# Mutating a nanobody against a DUF4365 domain-containing protein

Target, a DUF4365 domain-containing protein from Mycobacteriales: MSRLGLGVDGAKSRYSQAYLSAVCSQSGHTLQEGRQDEDCWAVDTTVDLTAAPVLVQLKCTSSPKGKRKGDYRIPLKAHWVDSWSTKMVPVYVMLVVVPTLQDEWIEQAGEQTVHRTHAYWERFDPKRHKKAIVLPRSQRFQASTLKTWEMQLNDVFAGGAV

Starting nanobody, numbered sequentially rather than by an antibody scheme: DVQLVESGGGLVQAGGSLRLSCAASGFTFSKYNMYWGRQAPGKGREWVSGIEGKGGYTAYASSVKGRFTISRDNAKNTLYLQMNNLKPEDTALYYCVKPPDEGLNFYNAAGGGLYWGQGTQVTVSS

Backbone model:
Amino acid sequence: MSRLGLGVDGAKSRYSQAYLSAVCSQSGHTLQEGRQDEDCWAVDTTVDLTAAPVLVQLKCTSSPKGKRKGDYRIPLKAHWVDSWSTKMVPVYVMLVVVPTLQDEWIEQAGEQTVHRTHAYWERFDPKRHKKAIVLPRSQRFQASTLKTWEMQLNDVFAGGAV
Amino acid sequence: DVQLVESGGGLVQAGGSLRLSCAASGFTFSKYNMYWGRQAPGKGREWVSGIEGKGGYTAYASSVKGRFTISRDNAKNTLYLQMNNLKPEDTALYYCVKPPDEGLNFYNAAGGGLYWGQGTQVTVSS
Repeated sequence: MSRLGLGVDGAKSRYSQAYLSAVCSQSGHTLQEGRQDEDCWAVDTTVDLTAAPVLVQLKCTSSPKGKRKGDYRIPLKAHWVDSWSTKMVPVYVMLVVVPTLQDEWIEQAGEQTVHRTHAYWERFDPKRHKKAIVLPRSQRFQASTLKTWEMQLNDVFAGGAV
Repeated sequence: DVQLVESGGGLVQAGGSLRLSCAASGFTFSKYNMYWGRQAPGKGREWVSGIEGKGGYTAYASSVKGRFTISRDNAKNTLYLQMNNLKPEDTALYYCVKPPDEGLNFYNAAGGGLYWGQGTQVTVSS
């Protein structure tokens, strides 16, 4: 915990944004941080892709609910679904997972820094994702993920002739 | 049949303004979010701006924010794009774009089915 004004939930929120920013930098993508929602759970971050910006809704946790050998299941509040359904650009949901002990989030050994972090994502679809969204374990967020998002957008635009 | 007919393009000097229109027919216009897209020479298509069916939300690509204004007139089934302070980089074929589903965001159309008009050419000279 931080004695200097951030509780653990505030620290998780800021760390998840920092992690996303670091991976986006590695992939050469810019982003704009949104303000934190009152839930501290959902954070609107805009990531610039070639064809369009996308929104990333972040959650950071150390003990994700519903975790099993399979995929991650994130329960959705109705007002999140309502808000995300009105966005004019694609929305991606991301779960960032860190160790329980905050002091273990970042490990420094020699001249290297290790983020003890992994993240998973899924593209929000208001027709499918009403009460929950499932984040496949096969969809781990990393620098190559931004290429996947670029391809998804290119497919939409390439198939759009009248 | 869905029809999207863009107009209002042309040649304009840098710093100038143009207003694009899109006449829509073949669907209940007010129930659909609508978008403008563009394609510059030698480049892929890009999203420019979007507006909610009831006109509440608007959103813009960072490259045009503050210069372009999307609007709609649901009584006339018409979508507009006011383009101010035009730059040579804005030179492109501009398209009116309709998603396949009512009341859903742009992302819902990612499985295909976006309807693009024929486009109207905007050319900005330096």

Every structure and outcome here was predicted by calculation, and none was measured.

## N33->G + Y107->K + L114->Y

The calculation strongly disfavored N33->G + Y107->K + L114->Y relative to the starting sequence, which remained the working design. Binder N33 in CDR1 had rested on target M88, and Y107 in CDR3 on target P90, while L114 had no steady partner. A charge may have suited the proline's nonpolar ring poorly, but the candidate could not be placed reliably enough to tell.

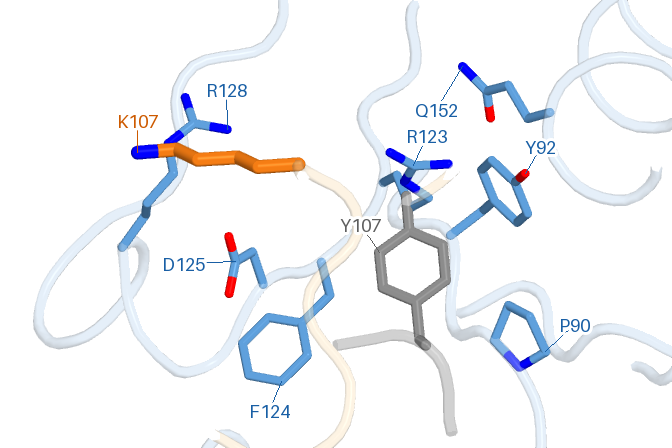
Y107->K on the earlier pose, with the old side chain gray, the new orange, and target residues including P90 and R123 blue. In every panel, a dashed line is a polar contact in that particular model; the text counts only contacts that most of the models share.

## I51->L

I51->L was neither favored nor disfavored, and was not kept. Both isomers only grazed target M88 from CDR2. Neighboring binder E52 settled against that methionine, without evident benefit.

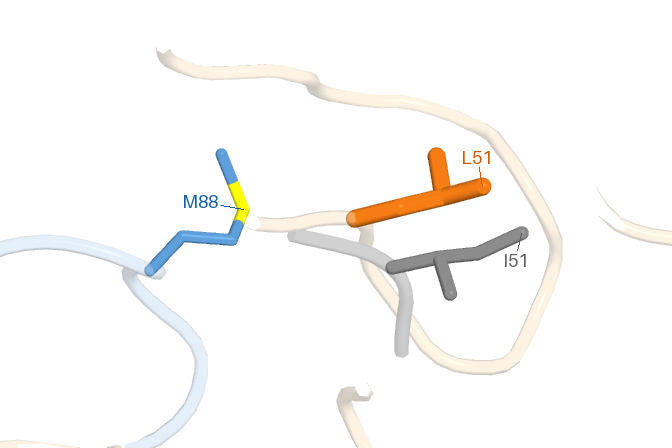
I51->L beside target M88.

## F106->V + Y107->D + A109->V

This triple CDR3 mutation was heavily disfavored and dropped. Binder F106 had lain against target V156 and F157, and Y107 against target P90; A109 had no stable contact. No dependable pose emerged, perhaps because two aromatic rings on a nonpolar surface gave way to a smaller side chain and a charge.

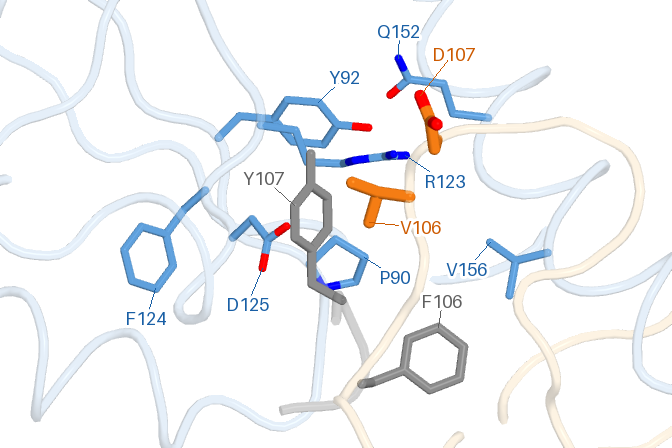
Y107->D and F106->V on the earlier pose, near target P90, R123 and V156.

## Y35->G + E52->D

The calculation was indifferent to Y35->G + E52->D, so neither was adopted. Glycine gave up Y35's packing on target M88, which the shorter acid at 52 still brushed. Binder R45 and F106 also lost their packing on target F157. These losses did not explain the level outcome.

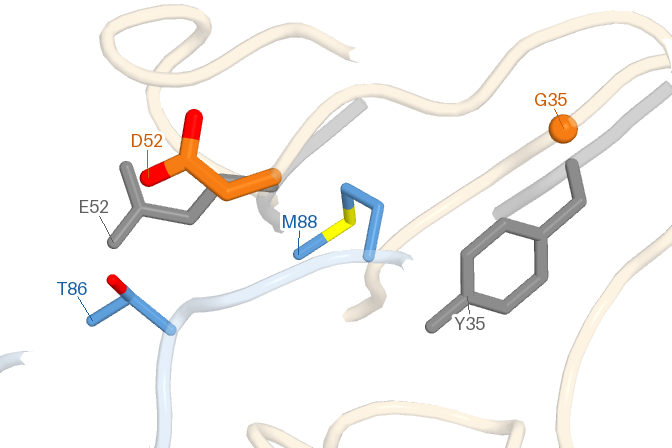
E52->D and Y35->G near target T86 and M88.

## A59->V

A59->V made no appreciable difference and was set aside. The CDR2 alanine had scarcely reached target M88, whereas the larger valine packed against both M88 and V89. Extra nonpolar contact was not enough in itself.

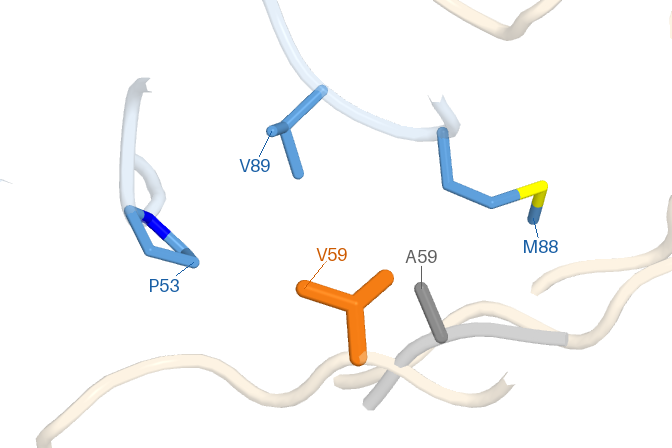
A59->V with target P53, M88 and V89.

## Y107->F + A109->K

The pair Y107->F + A109->K was strongly disfavored and discarded. Phenylalanine kept the ring that had covered target P90, yet the candidate had no trustworthy pose. The missing hydroxyl, the new charge at the previously unengaged binder position 109, or both could have been responsible.

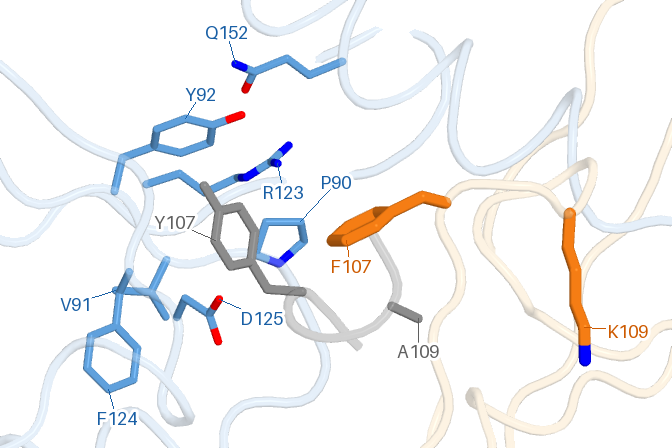
Y107->F and A109->K on the earlier pose, near target P90, R123 and Q152.

## G103->E + Y107->G + Y115->F

The calculation sharply disfavored these three mutations, leaving the working design unchanged. Binder G103 had skimmed target S85, and Y115 had no steady partner. Removing the side chain at 107, which lay on target P90, was a plausible cause, although the new complex was too uncertain to interpret.

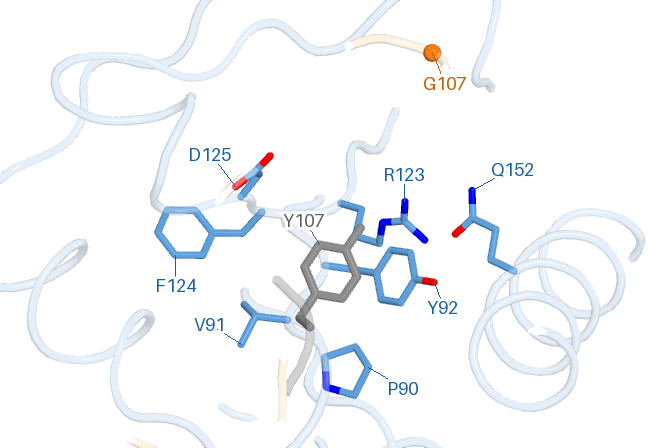
Y107->G on the earlier pose, near target P90, Y92 and R123.

## A59->P + D101->E + G103->Y

A59->P + D101->E + G103->Y came out about even and was not retained. Proline packed against target M88, while binder positions 101 and 103 lost their faint contacts with target K127 and S85, respectively. The changes may have been individually minor or may have offset one another.

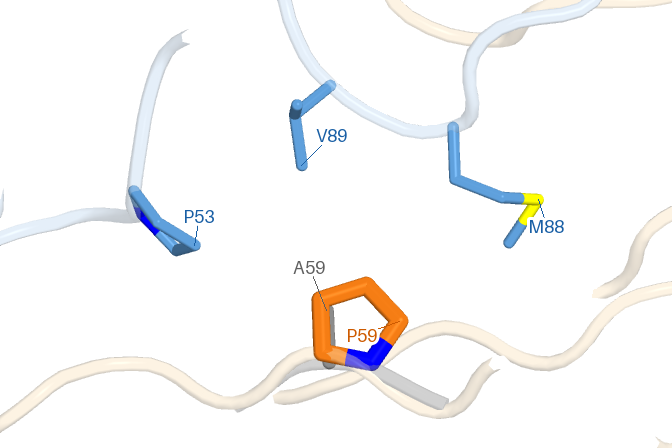
A59->P near target P53, M88 and V89, with the old binder laid onto the new pose.

## Y57->E + D101->Q

Y57->E + D101->Q was favored by the calculation and became the working design. In CDR2, Y57 had lacked a steady contact, whereas glutamate lightly touched target T86, K87 and M88. Position 101 lost its charge but still grazed target K127.

The clearer gains lay elsewhere: binder N105 hydrogen-bonded to the backbone of target S85, and binder F106 added packing on target V89 and L153. An acid near K87 may have helped, as may a better seating of CDR3, but neither mutation could be credited alone.

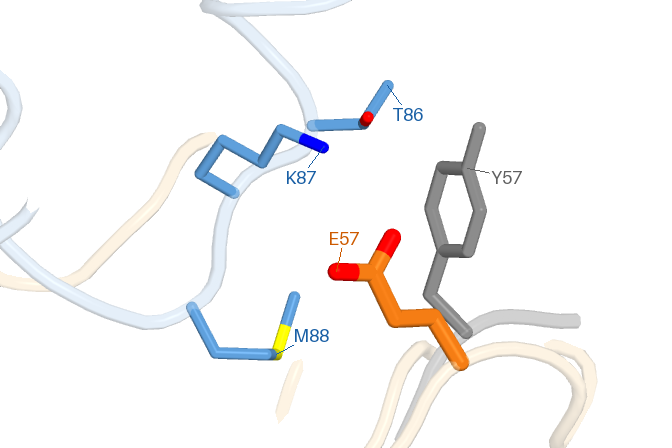
Y57->E beside target T86, K87 and M88.

## G50->F + Y107->T

Against the new working design, G50->F + Y107->T was strongly disfavored and went no further. Binder G50 had just reached target M88, and Y107 had covered target V89 and P90. Crowding at 50 or reduced coverage at 107 might explain why no reliable pose was found.

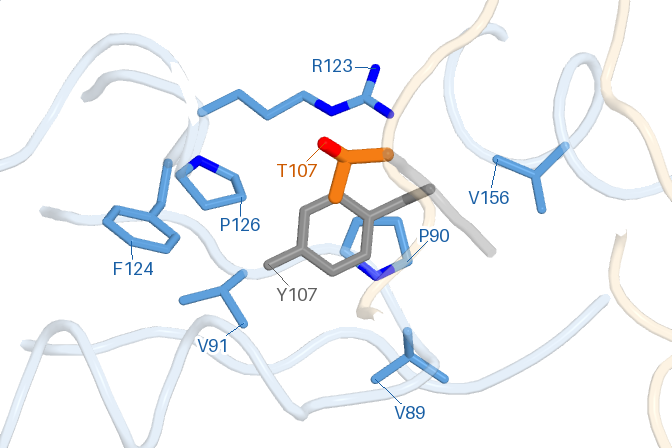
Y107->T near target V89, P90 and R123.

## I51->Y + E52->I

The calculation heavily disfavored I51->Y + E52->I, and the pair was dropped. Position 51 still only brushed target M88, while isoleucine packed on it as glutamate had not. However, binder N33 lost its packing on M88, and binder F106 its packing on target V89 and P90. The local gain apparently came with a wider disturbance.

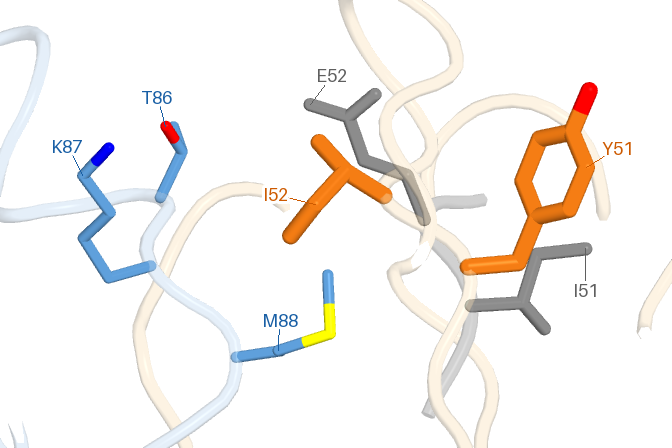
E52->I and I51->Y near target T86, K87 and M88.

## Y107->M

The single mutation Y107->M was favored and carried forward. Tyrosine had rested on target V89 and P90; methionine kept P90 and reached target R123, Q152, L153 and V156. Its flexible, largely nonpolar chain probably fitted between the target's loop and helix better than a rigid ring. Binder N105 also moved its hydrogen bond from the backbone of target S85 to that of V89.

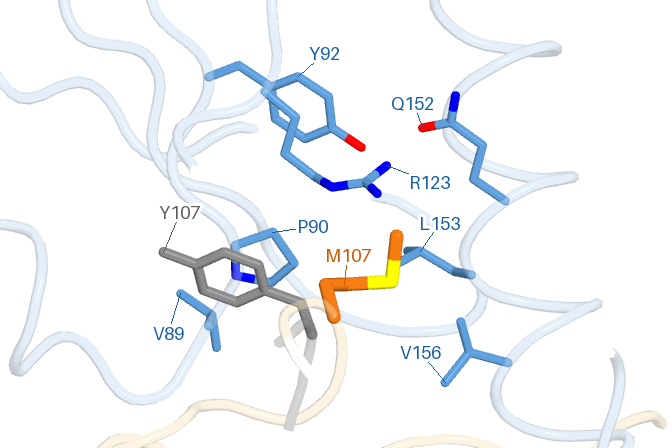
Y107->M among target P90, R123, Q152, L153 and V156.

## N33->R + I51->Y + A109->V

This combination drew no clear preference and was not kept. Arginine hydrogen-bonded to the backbone of target S85 and K87 and packed on T86 as well as M88. Valine met target V156, binder Y35 bonded to the M88 backbone, and position 51 stayed marginal. Binder N108 lost its packing on target P126, but the contacts did not readily explain why the gains counted for so little.

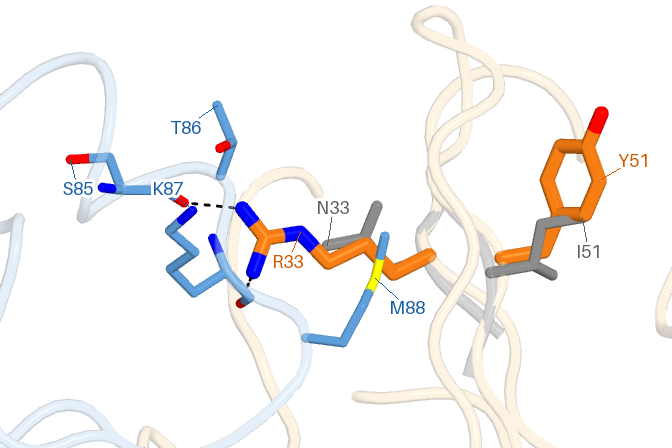
N33->R and I51->Y beside target S85, T86, K87 and M88.

## G103->N

G103->N proved neutral, and glycine stayed. Either residue made only glancing contact with target S85, suggesting that the added amide had little to engage.

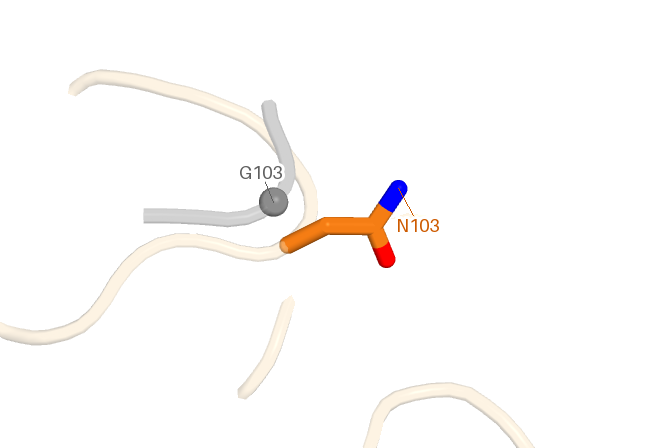
G103->N, with no target residue close enough to be drawn.

## G50->E + F106->T

G50->E + F106->T was strongly disfavored and discarded. Binder F106 had spanned target A52, V89, P90, L153 and F157, a hydrophobic patch that a small, polar threonine would probably fill poorly. A charge at binder position 50, close to target M88, could also have hurt. The candidate's placement was too uncertain to distinguish these causes.

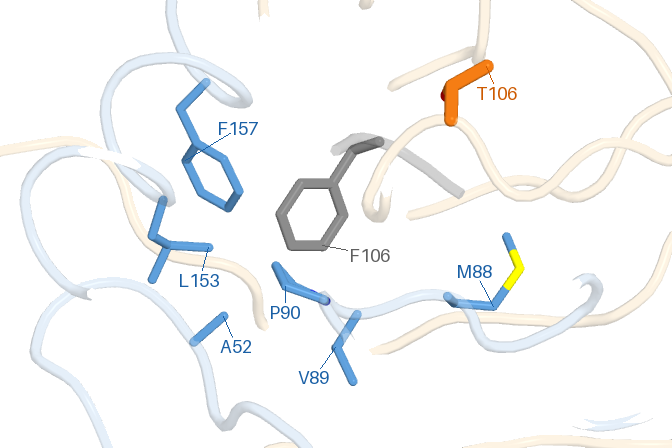
F106->T among target A52, V89, P90, L153 and F157.

## E52->I + P100->A + L104->G

The calculation favored E52->I + P100->A + L104->G, and all three entered the working design. Isoleucine packed on target M88, a nonpolar partner that glutamate had only grazed. Position 104 shifted its light contacts from target P126 and K127 to S85, K87 and M88, while position 100 remained unengaged.

Binder N33 and A59 lost packing on M88, and binder N105 lost a hydrogen bond to the K87 backbone. A more flexible CDR3 may have helped accommodate the isoleucine, though the individual contributions were not separated.

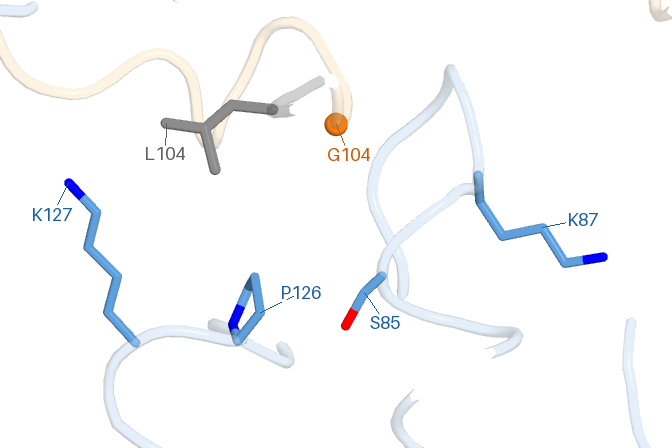
L104->G with target S85, K87, P126 and K127.

## G50->T + I52->L + G113->D

This candidate was disfavored by a wide margin and left behind. Binder I52 had packed on target M88, with G50 at its edge, while G113 had no steady partner. No convincing pose resulted. Added bulk at 50 was a reasonable suspect, but the other mutations could not be excluded.

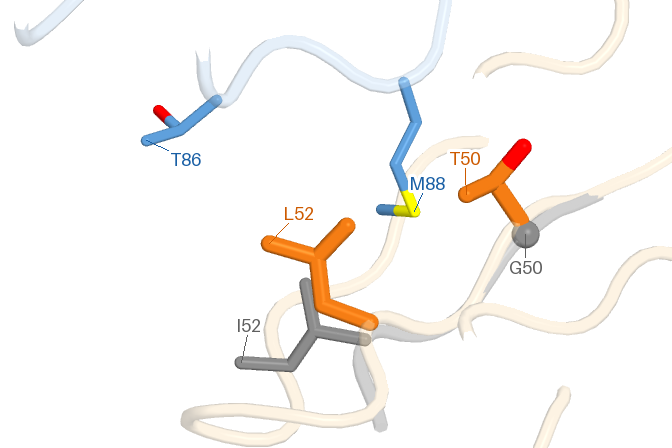
I52->L and G50->T on the earlier pose, beside target T86 and M88.

## N33->W + G50->R + T58->Y

N33->W + G50->R + T58->Y was strongly disfavored, and the working design stood. Each replaced residue had lightly touched target M88, and each replacement was much larger. Overcrowding was plausible, although no reliable complex was available to show it.

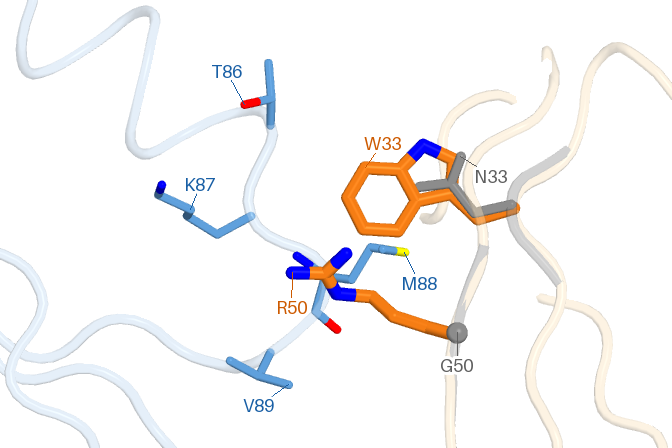
N33->W and G50->R on the earlier pose, near target T86, K87, M88 and V89.

## The final design and the target's preferences

The best design carried E52->I + Y57->E + P100->A + D101->Q + L104->G + Y107->M. It was strongly favored over the start, and its interface was predicted with confidence.

Final sequence: DVQLVESGGGLVQAGGSLRLSCAASGFTFSKYNMYWGRQAPGKGREWVSGIIGKGGETAYASSVKGRFTISRDNAKNTLYLQMNNLKPEDTALYYCVKPAQEGGNFMNAAGGGLYWGQGTQVTVSS

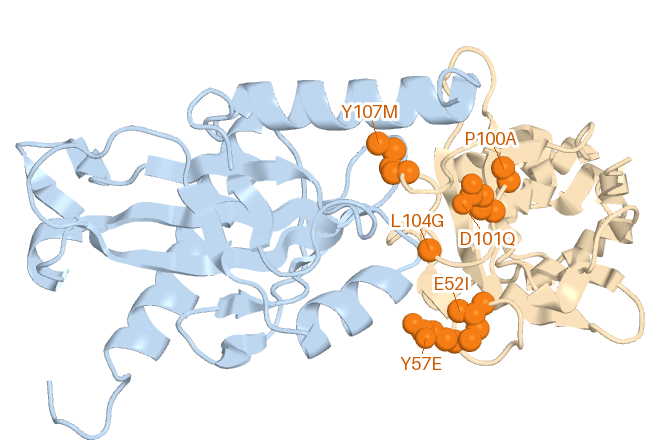
The final complex, with the target pale blue, the binder pale orange, and side chains that differ from the start as orange spheres.

The predictions favored nonpolar coverage of the target's M88–P90 loop and the helical surface bearing L153, V156 and F157. In CDR3, this meant an aromatic F106, a flexible M107 (the only gain isolated by a single mutation), and a polar N105 bonding to the backbone of target V89. Binder Y35 and I52 covered target M88, although losing Y35 was tolerated in one candidate.

The framework, which was never varied, also carried the interface. Binder R45, W47 and W116 joined L114 of CDR3 around target F157. W47 also lay on target A52, P53 and V89 and made a backbone hydrogen bond with A51, while binder S62 bonded to target D48.

The predictions argued for keeping glycine at binder position 50 and avoiding small or charged residues at 107 and small ones at 106, with the caution that these were tested only in combinations. Extra contacts from positions 33 and 59 brought no evident advantage. Context mattered as well: isoleucine at 52 was disfavored alongside I51->Y but favored in a later background with an altered CDR3.